The target was the beta-hydroxyacyl-(acyl-carrier-protein) dehydratase FabA/FabZ from Flavobacteriia.

Target sequence: MLISKENITSIIPQRAPFVMIDSLLDANETGFNTEFKITADNLFLDNGILSESSLIENIAQTCAAGFGYLNSLIEGGEPKLGFIGAVTQVQVIESAKLNDVIETAVQILSTFDTIHLVEGTAKSNGTVLLSCQMKIVLA

Starting nanobody, numbered sequentially along the chain: QVQLVESGGGLVQAGGSLRLSCAASGFTFPPTIVAWYRQAPGKEREWVAAIFILTGALKYADSVKGRFTISRDNAKNTVYLQMNSLKPEDTAVYYCYVQTNDVYWGQGTQVTVSA

Modelled complex:
């Protein structure tokens, strides 16, 4: 574990109740991993089910945490957070639900200048729930 | 320079309506979350409504569901909060909140709901 739930807001700009990741488990030049437990107070729950938009947000915040962490390791490092230019190739396999633990992996597929193409996969208990690609534009 | 300017607050009777606006300018990165918070006297600032820009999802605190509607005009870079069926407990300073790669707050606009 690189960043615990209690410290996750040190590397992302989101604050309660908008935080959709708990912990950053791993981050390097090839990818990022996070964990997130779905609790009853989650904004995206509807009758115990999370929509695909919640998993896309979880993947997006995983990117923010991963790039934020890597940037924090740089001497004099101000956060070089960016924005999401596109979300593509959304494949919904299964819904997430209350008490699921979401394990999210982001793989960096390619980099062109300040633009990173990534693939995000959200899983619960070994089952893929959603995958997508994102274009991340860093400053 | 980032600026968030709220308007539309005021005094209104219970059961009435108000529409708040937040004009946003000066961002180098587009928003990822836009929201409204409020703070009643002697209470902590609390979240009211939000738009998750990436997906377009709209979310509301339970206390305002069915009465308040958040919306955004992308052409004007302006966020709105339509507040209907207002109650005295809605009395608060309302703050515009915008998240990009950082978090920005407006200065607030007073809403007072009389019985």
């Amino acid at each position: 574990m690189l960043i615990s739930k209690e410290n996750i807001t040190s590397i992302i700009p989101q604050r309660a109740p908008f935080v959709m990741i708990d912990s950053l488990l791993d981050a390097n030049e090839t990818g990022f991993n996070t964990e997130f437990k779905i609790t009853a107070d989650n904004l995206f729950l509807d009758n115990g089910i999370l929509s695909e938009s919640s998993l896309i947000e979880n993947i997006a915040q995983t990117c923010a945490a991963g790039f934020g962490y890597l940037n924090s390791l740089i001497e004099g490092g101000e956060p070089k957070l960016g924005f999401i230019g596109a979300v593509t190739q959304v494949q919904v396999i299964e819904s997430a639900k209350l008490n699921d633990v979401i394990e999210t992996a982001v793989q960096i597929l390619s980099t062109f200048d300040t633009i990173h193409l990534v693939e995000g996969t959200a899983k619960s208990n070994g089952t893929v729930l959603l995958s997508c690609q994102m274009k991340i534009v860093l400053a | 320079q980032v600026q968030l300017v709220e308007s539309g607050g005021g005094l209104v009777q219970a059961g009435g309506s108000l529409r708040l606006s937040c004009a946003a300018s000066g961002f180098t990165f587009p928003p990822t979350i836009v929201a409204w918070y409020r703070q009643a006297p002697g209470k902590e600032r609390e979240w009211v409504a939000a738009i998750f820009i990436l997906t377009g999802a709209l979310k509301y605190a339970d206390s305002v569901k069915g009465r308040f509607t958040i919306s955004r005009d992308n052409a004007k870079n302006t966020v709105y909060l339509q507040m209907n069926s207002l109650k005295p407990e809605d009395t608060a300073v309302y703050y515009c909140y915008v998240q990009t790669n950082d978090v920005y707050w407006g200065q607030g606009t007073q809403v007072t709901v009389s019985a």

All structures and binding effects described here were computed, and none was measured.

The first candidate carried K59→I in the binder's CDR2, where the lysine lay against target L43 and F44. Predicted binding was essentially unchanged, and the starting nanobody remained the working design. Isoleucine touched the same residues, suggesting that either aliphatic chain could serve this hydrophobic patch.

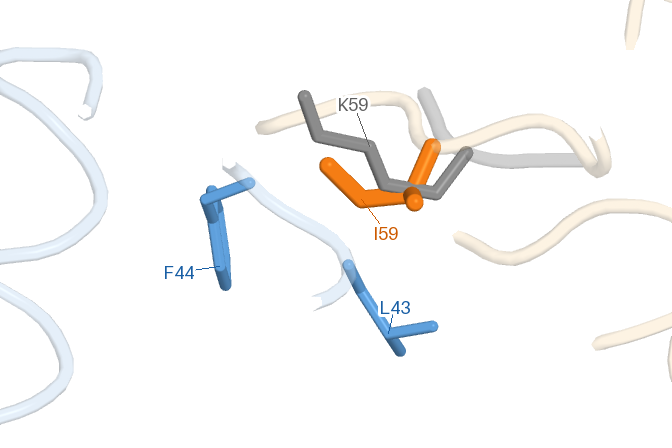
K59→I beside target L43 and F44, with the old side chain gray, the new one orange and target residues blue. Throughout, dashed lines are the polar contacts of just the one model drawn; the text follows the consensus of the predictions, so the two can differ.

N101→V replaced a CDR3 asparagine that rested on target L81. Computed binding stayed about level, and the edit was not kept. In a shifted pose, valine contacted target F83 and I84, and its backbone hydrogen-bonded to target Q14. Binder Q99 gained a hydrogen bond to target E57, but CDR2 lost contacts, possibly offsetting these additions.

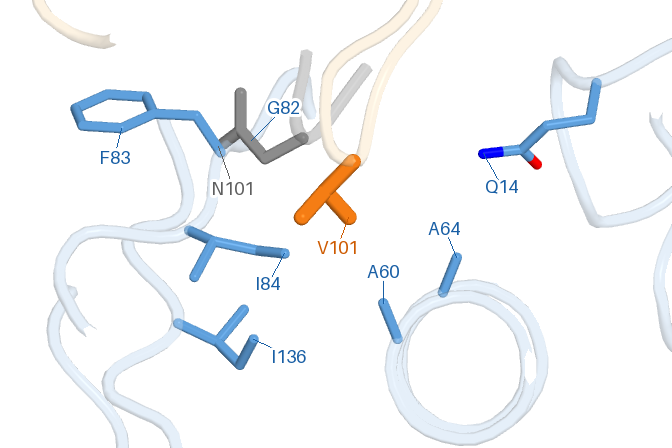
N101→V with target Q14, A60, A64, G82–I84 and I136, the old binder overlaid on the new pose.

N101→F exchanged the same asparagine, with its contact to target L81, for an aromatic residue. Computed binding went up sharply, and this became the working design. The pose shifted, and the ring settled between the target's helix residues A60, C63 and A64 and strand residues G82, F83, I84 and I136. The hydrogen bonds to target Q14 and E57 also formed, but valine had produced those too. The advantage therefore probably came from filling a hydrophobic pocket more completely.

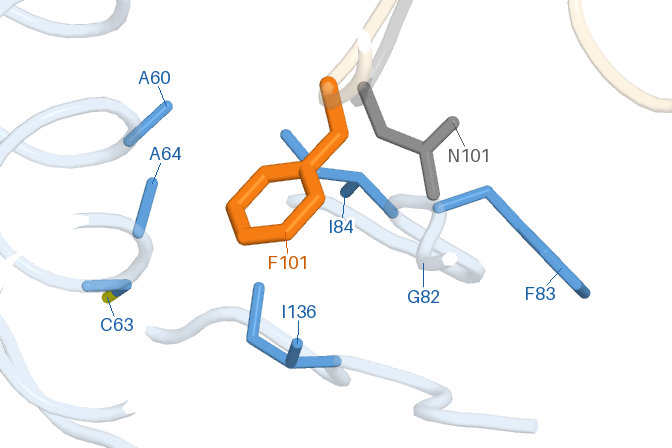
N101→F among target A60, C63, A64, G82–I84 and I136, the old binder overlaid on the new pose.

The neighboring CDR3 edit D102→P removed an aspartate that hydrogen-bonded to the backbone of target G82. Predicted binding was reduced, so the aspartate stayed. Proline leaned on target F83 but made no hydrogen bond, and its nonpolar contact apparently could not replace the aspartate's polar one.

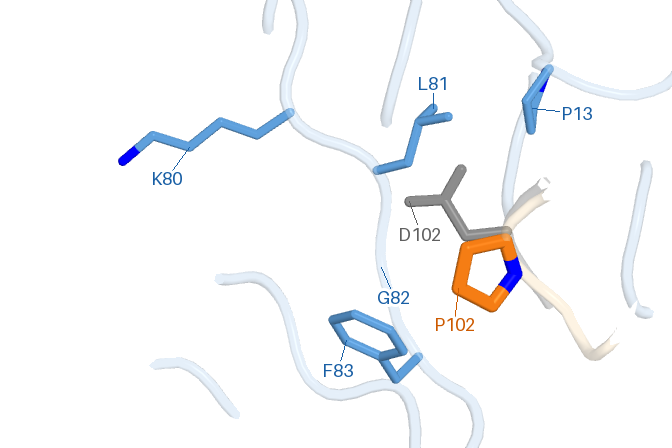
D102→P near target P13 and K80–F83.

One candidate combined I33→F in CDR1 with Y97→H and F101→R in CDR3. Binder I33 had touched target F18 and F44, binder Y97 had touched target F18, and binder F101 had filled the pocket. Computed binding fell steeply, and the candidate was dropped. No reliable complex emerged. A charged arginine would be expected to suit the nonpolar pocket poorly, although its effect could not be separated from the other edits.

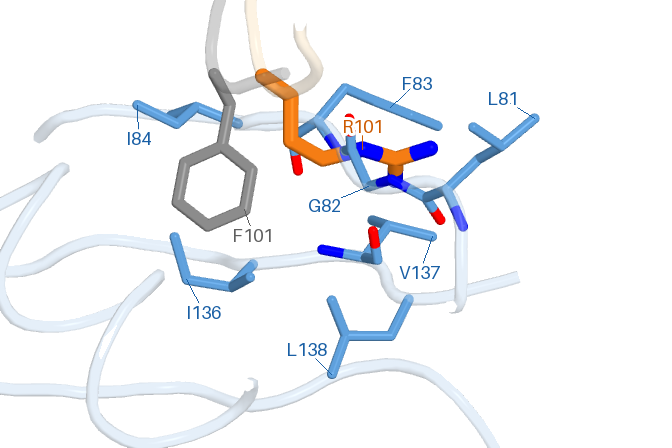
F101→R with target L81–I84 and I136–L138, overlaid on the earlier design's pose.

In CDR2, F52→M replaced a ring that lay against target F18, L43 and F44. The edit was predicted to diminish binding and was not retained. Methionine still reached target L43 and F44 but no longer F18, suggesting that a slender, flexible chain covered this cluster less well.

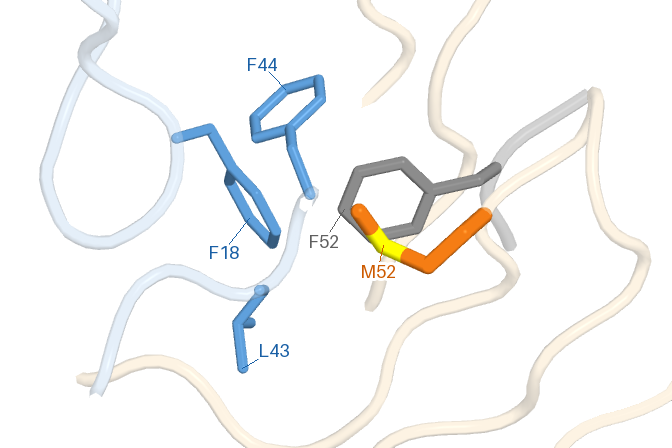
F52→M beside target F18, L43 and F44.

Y97→F, F101→H and Y104→N were made together in CDR3, at residues that respectively touched target F18, occupied the pocket and grazed target G82. Predicted binding was greatly reduced, and none was kept. The pose shifted, leaving histidine outside the pocket on target L81. Binder F97 only brushed target F18, N104 had no lasting contact, and framework Y37 lost its hydrogen bond to target A16. Histidine may have been too polar for the pocket, though it was not tested alone.

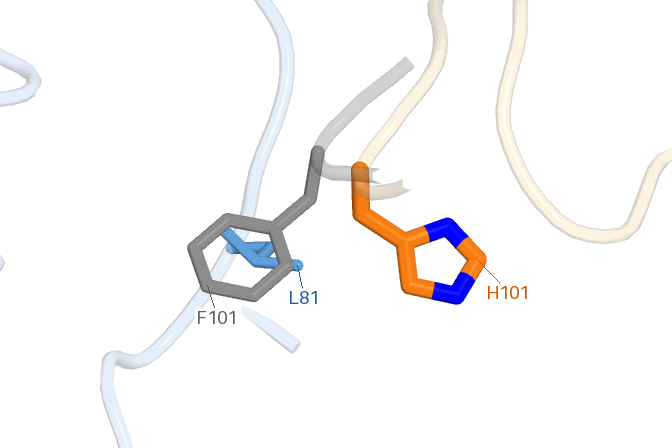
F101→H beside target L81, the old binder overlaid on the new pose.

Another candidate paired the CDR1 edits T32→H and I33→K with F101→I. The threonine had skimmed target E57, the isoleucine had contacted target F18 and F44, and the phenylalanine had sat in the pocket. Computed binding went down heavily, so the working design stood. The binder could not be placed with confidence. A charge against aromatic residues and a smaller pocket occupant were both plausible causes.

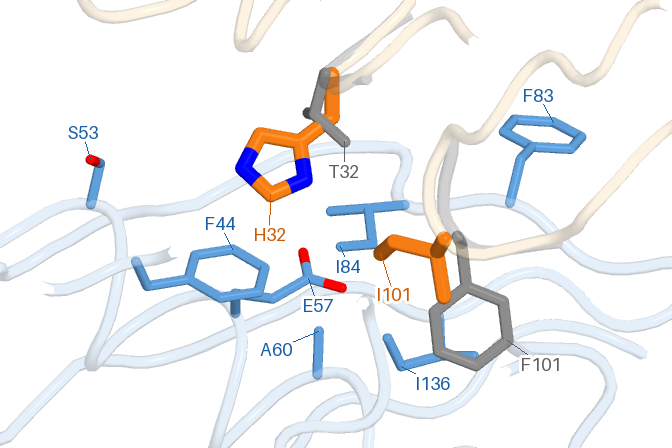
F101→I and T32→H with target F44, S53, E57, A60, F83, I84 and I136, overlaid on the earlier design's pose.

A50→M and F52→I in CDR2, together with Y97→F, altered residues that all touched target F18, with binder F52 also reaching target L43 and F44. The combination was predicted to diminish binding severely and was discarded. Its binding mode was uncertain, leaving no contacts to interpret. Methionine in place of a small alanine may have crowded target F18, but any of the edits could have contributed.

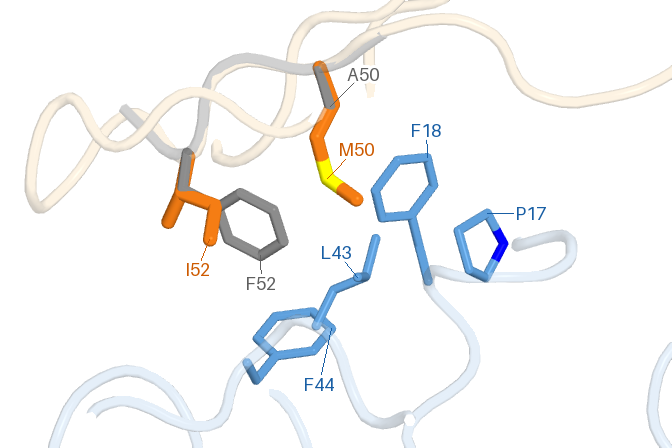
F52→I and A50→M with target P17, F18, L43 and F44, overlaid on the earlier design's pose.

I33→M changed only the CDR1 isoleucine that spanned target F18 and F44. Computed binding went down, and the edit was set aside. Methionine kept the contact with target F18 but lost F44, hinting that a compact, branched side chain fitted better against the two rings.

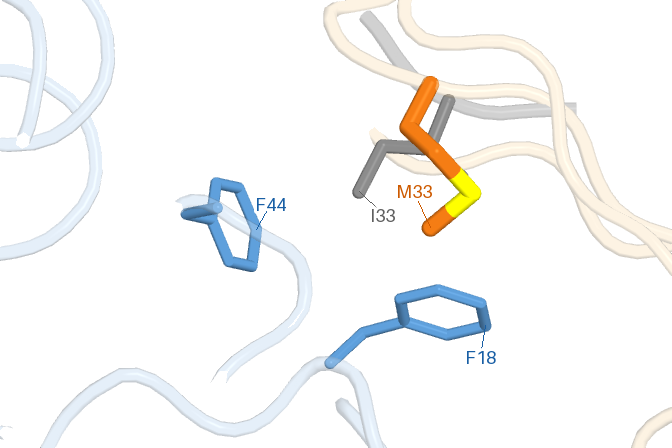
I33→M beside target F18 and F44.

D102→G removed the side chain of the CDR3 aspartate that bonded to the backbone of target G82. Predicted binding was reduced, and aspartate was again retained. Glycine still hydrogen-bonded to target G82 through its own backbone, so a link to that residue was apparently not enough. The carboxylate may have mattered, or glycine may have loosened the loop.

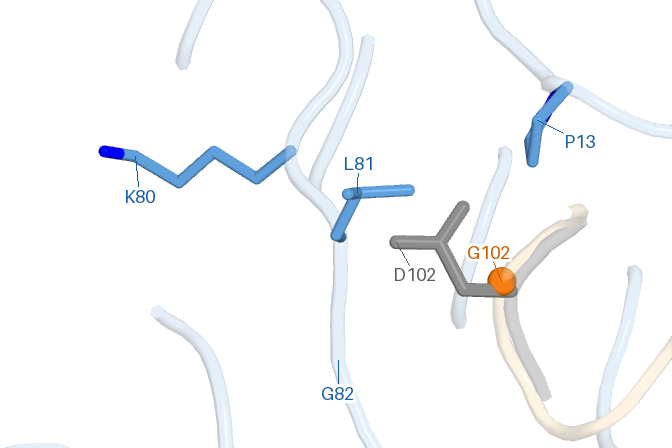
D102→G near target P13 and K80–G82.

F29→Y, F52→Y and F101→S replaced a phenylalanine in each CDR. Binder F29 had rested on target I84 and G85, binder F52 on target F18, L43 and F44, and binder F101 in the pocket. Computed binding dropped sharply, and the edits were abandoned. The predicted placement was unreliable. Each edit brought a hydroxyl to a largely nonpolar contact, and serine would leave the pocket mostly empty, but the loss could not be apportioned.

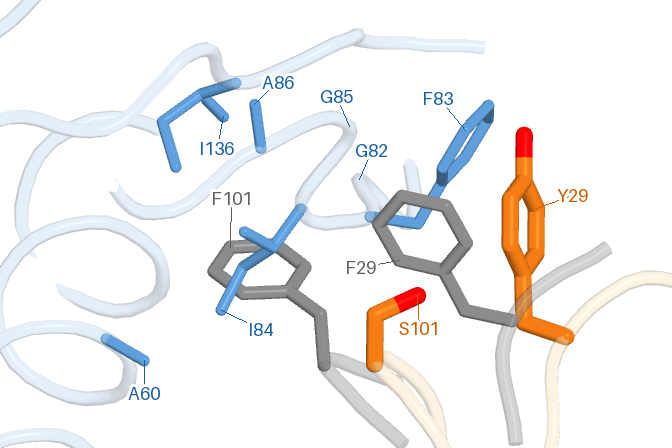
F101→S and F29→Y with target A60, G82–A86 and I136.

The next candidate joined F52→W in CDR2 to D102→T and Y104→P in CDR3. The original residues had respectively covered target F18, L43 and F44, bonded to target G82, and lightly touched G82. Predicted binding was much reduced, and the candidate went no further. In a shifted pose, tryptophan met target F44 and S53, threonine met target L81, and proline grazed target P13. The hydrogen bonds from binder Q99 and F101 disappeared. The bulkier ring or the altered CDR3 may have pulled the interface out of register.

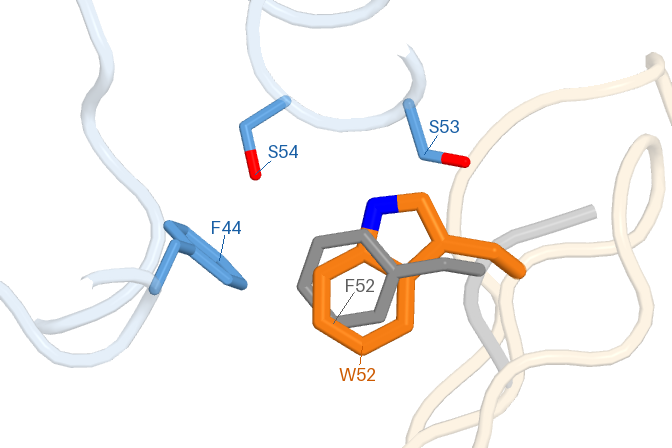
F52→W beside target F44, S53 and S54, the old binder overlaid on the new pose.

A35→K, F52→V and F101→E were combined across the CDRs. Binder A35 and F52 had both contacted target F18, the latter also L43 and F44, while binder F101 had held the pocket. Computed binding went far down, and the working design was kept. The nanobody docked differently, with valine on target L70 and I74 and neither charged residue in stable contact. The cost of burying charges at hydrophobic sites offered a likely explanation, although no edit was isolated.

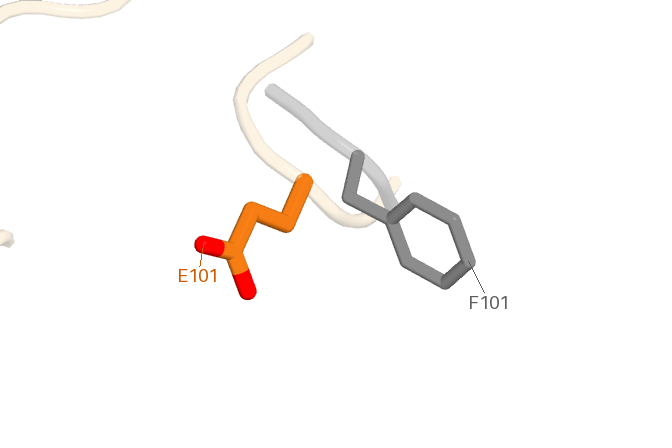
F101→E with the old binder overlaid on the new pose and no target residue near enough to be drawn.

I33→V shortened the CDR1 side chain lying against target F18 and F44 by one carbon. The edit was predicted to boost binding and entered the working design alongside F101. Valine preserved both contacts. Binder T32 and Y97 gained hydrogen bonds to target E57 and the backbone of target R15, respectively, and binder F29 reached target V87. The smaller branched residue may have let its neighbors settle closer.

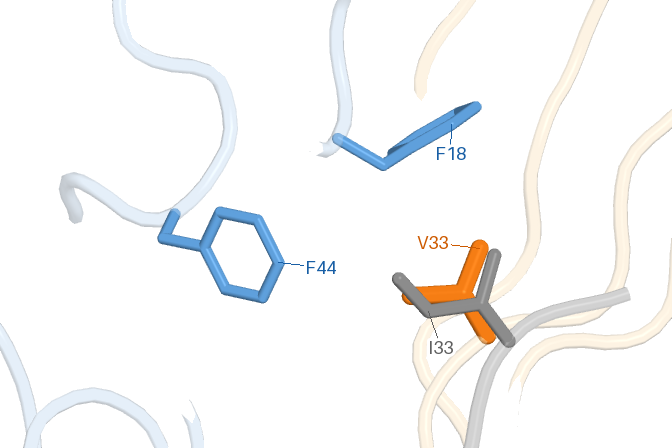
I33→V beside target F18 and F44.

D102→T was then made alone, at a CDR3 aspartate that now touched target L81 as well as bonding to the backbone of target G82. Computed binding declined, and the edit was not adopted. Threonine made only glancing contact with target P13, Q14 and G82. Together with the proline and glycine results, this suggested that aspartate was particularly suited to holding the loop against the target's strand.

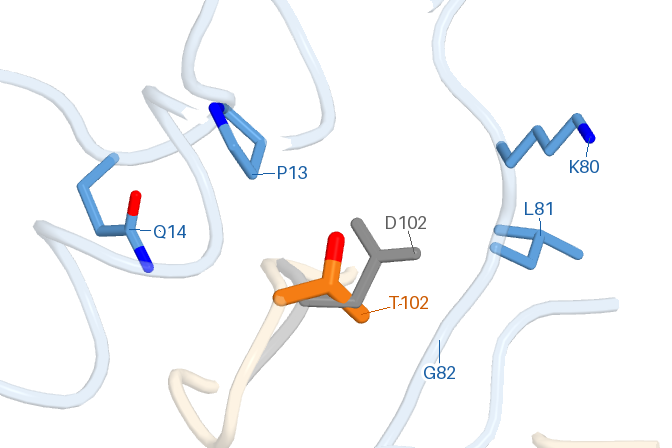
D102→T near target P13, Q14 and K80–G82.

V34→L in CDR1 accompanied F52→L and T55→I in CDR2. The valine had no persistent target contact, the phenylalanine covered target F18, L43 and F44, and the threonine brushed target S53. Predicted binding was improved, and all three edits joined the working design. Binder L34 stayed out of contact, L52 kept the ring's partners, and I55 reached target F44. Binder L54 also met target F44 and S53, bonding to the latter through its own backbone, while the T32–E57 and F29–V87 binder–target contacts were lost. Fuller hydrophobic coverage of target F44 probably helped, but no single edit could be credited.

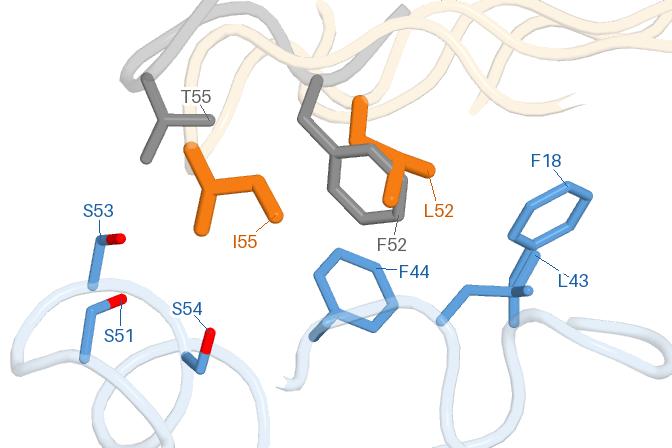
F52→L and T55→I with target F18, L43, F44, S51, S53 and S54.

Q99→F replaced a CDR3 glutamine that touched target Q14 and hydrogen-bonded to target E57. Computed binding went down markedly, and the glutamine was retained. Phenylalanine contacted target Q14, F18 and E57, but the hydrogen bond vanished, and binder L54 no longer lay against target S53. The ring probably covered the target's carboxylate without supplying a polar partner.

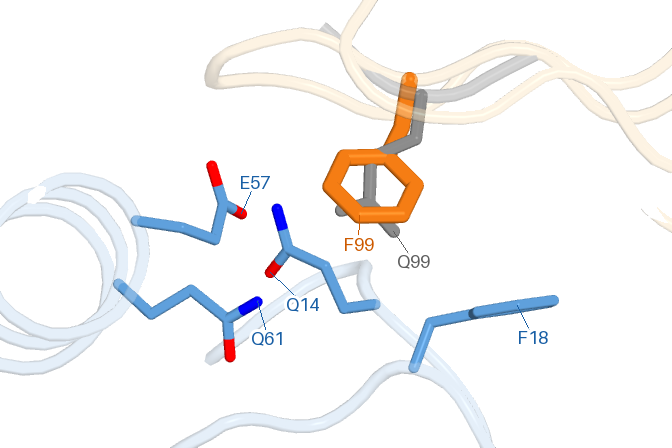
Q99→F among target Q14, F18, E57 and Q61.

The best design overall carried I33→V, V34→L, F52→L, T55→I and N101→F. Its predicted binding was greatly improved over the start, and its interface was modelled with confidence.

Final sequence: QVQLVESGGGLVQAGGSLRLSCAASGFTFPPTVLAWYRQAPGKEREWVAAILILIGALKYADSVKGRFTISRDNAKNTVYLQMNSLKPEDTAVYYCYVQTFDVYWGQGTQVTVSA

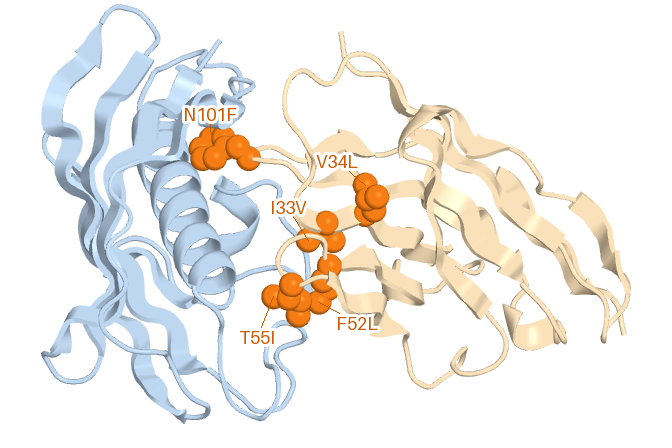
The final complex, with the target pale blue, the binder pale orange and side chains differing from the start as orange spheres.

The predictions favored a binder that engaged two hydrophobic sites. The target pocket formed by A60, C63, A64, G82–I84 and I136 was best served by phenylalanine at binder position 101, where valine offered no advantage over asparagine. The target patch of F18, L43 and F44 favored compact, nonpolar partners: valine at binder position 33 and leucine or phenylalanine at 52. Binder A35, Y37, W47, A50, L54, I55 and Y97 completed the cover, and position 59 accepted lysine or isoleucine.

Polar contacts complemented these sites. The predictions favored keeping binder Q99 for target E57 and binder D102 for the backbone of target G82, while binder Y37 and Y97 bonded to the backbone of the target's R15–A16 loop. They disfavored methionine at binder positions 33 and 52, phenylalanine at 99, and proline, glycine or threonine at 102. Charged residues at 33, 35 or 101 and polar ones at 101 also appeared worth avoiding, although that evidence came from combined edits.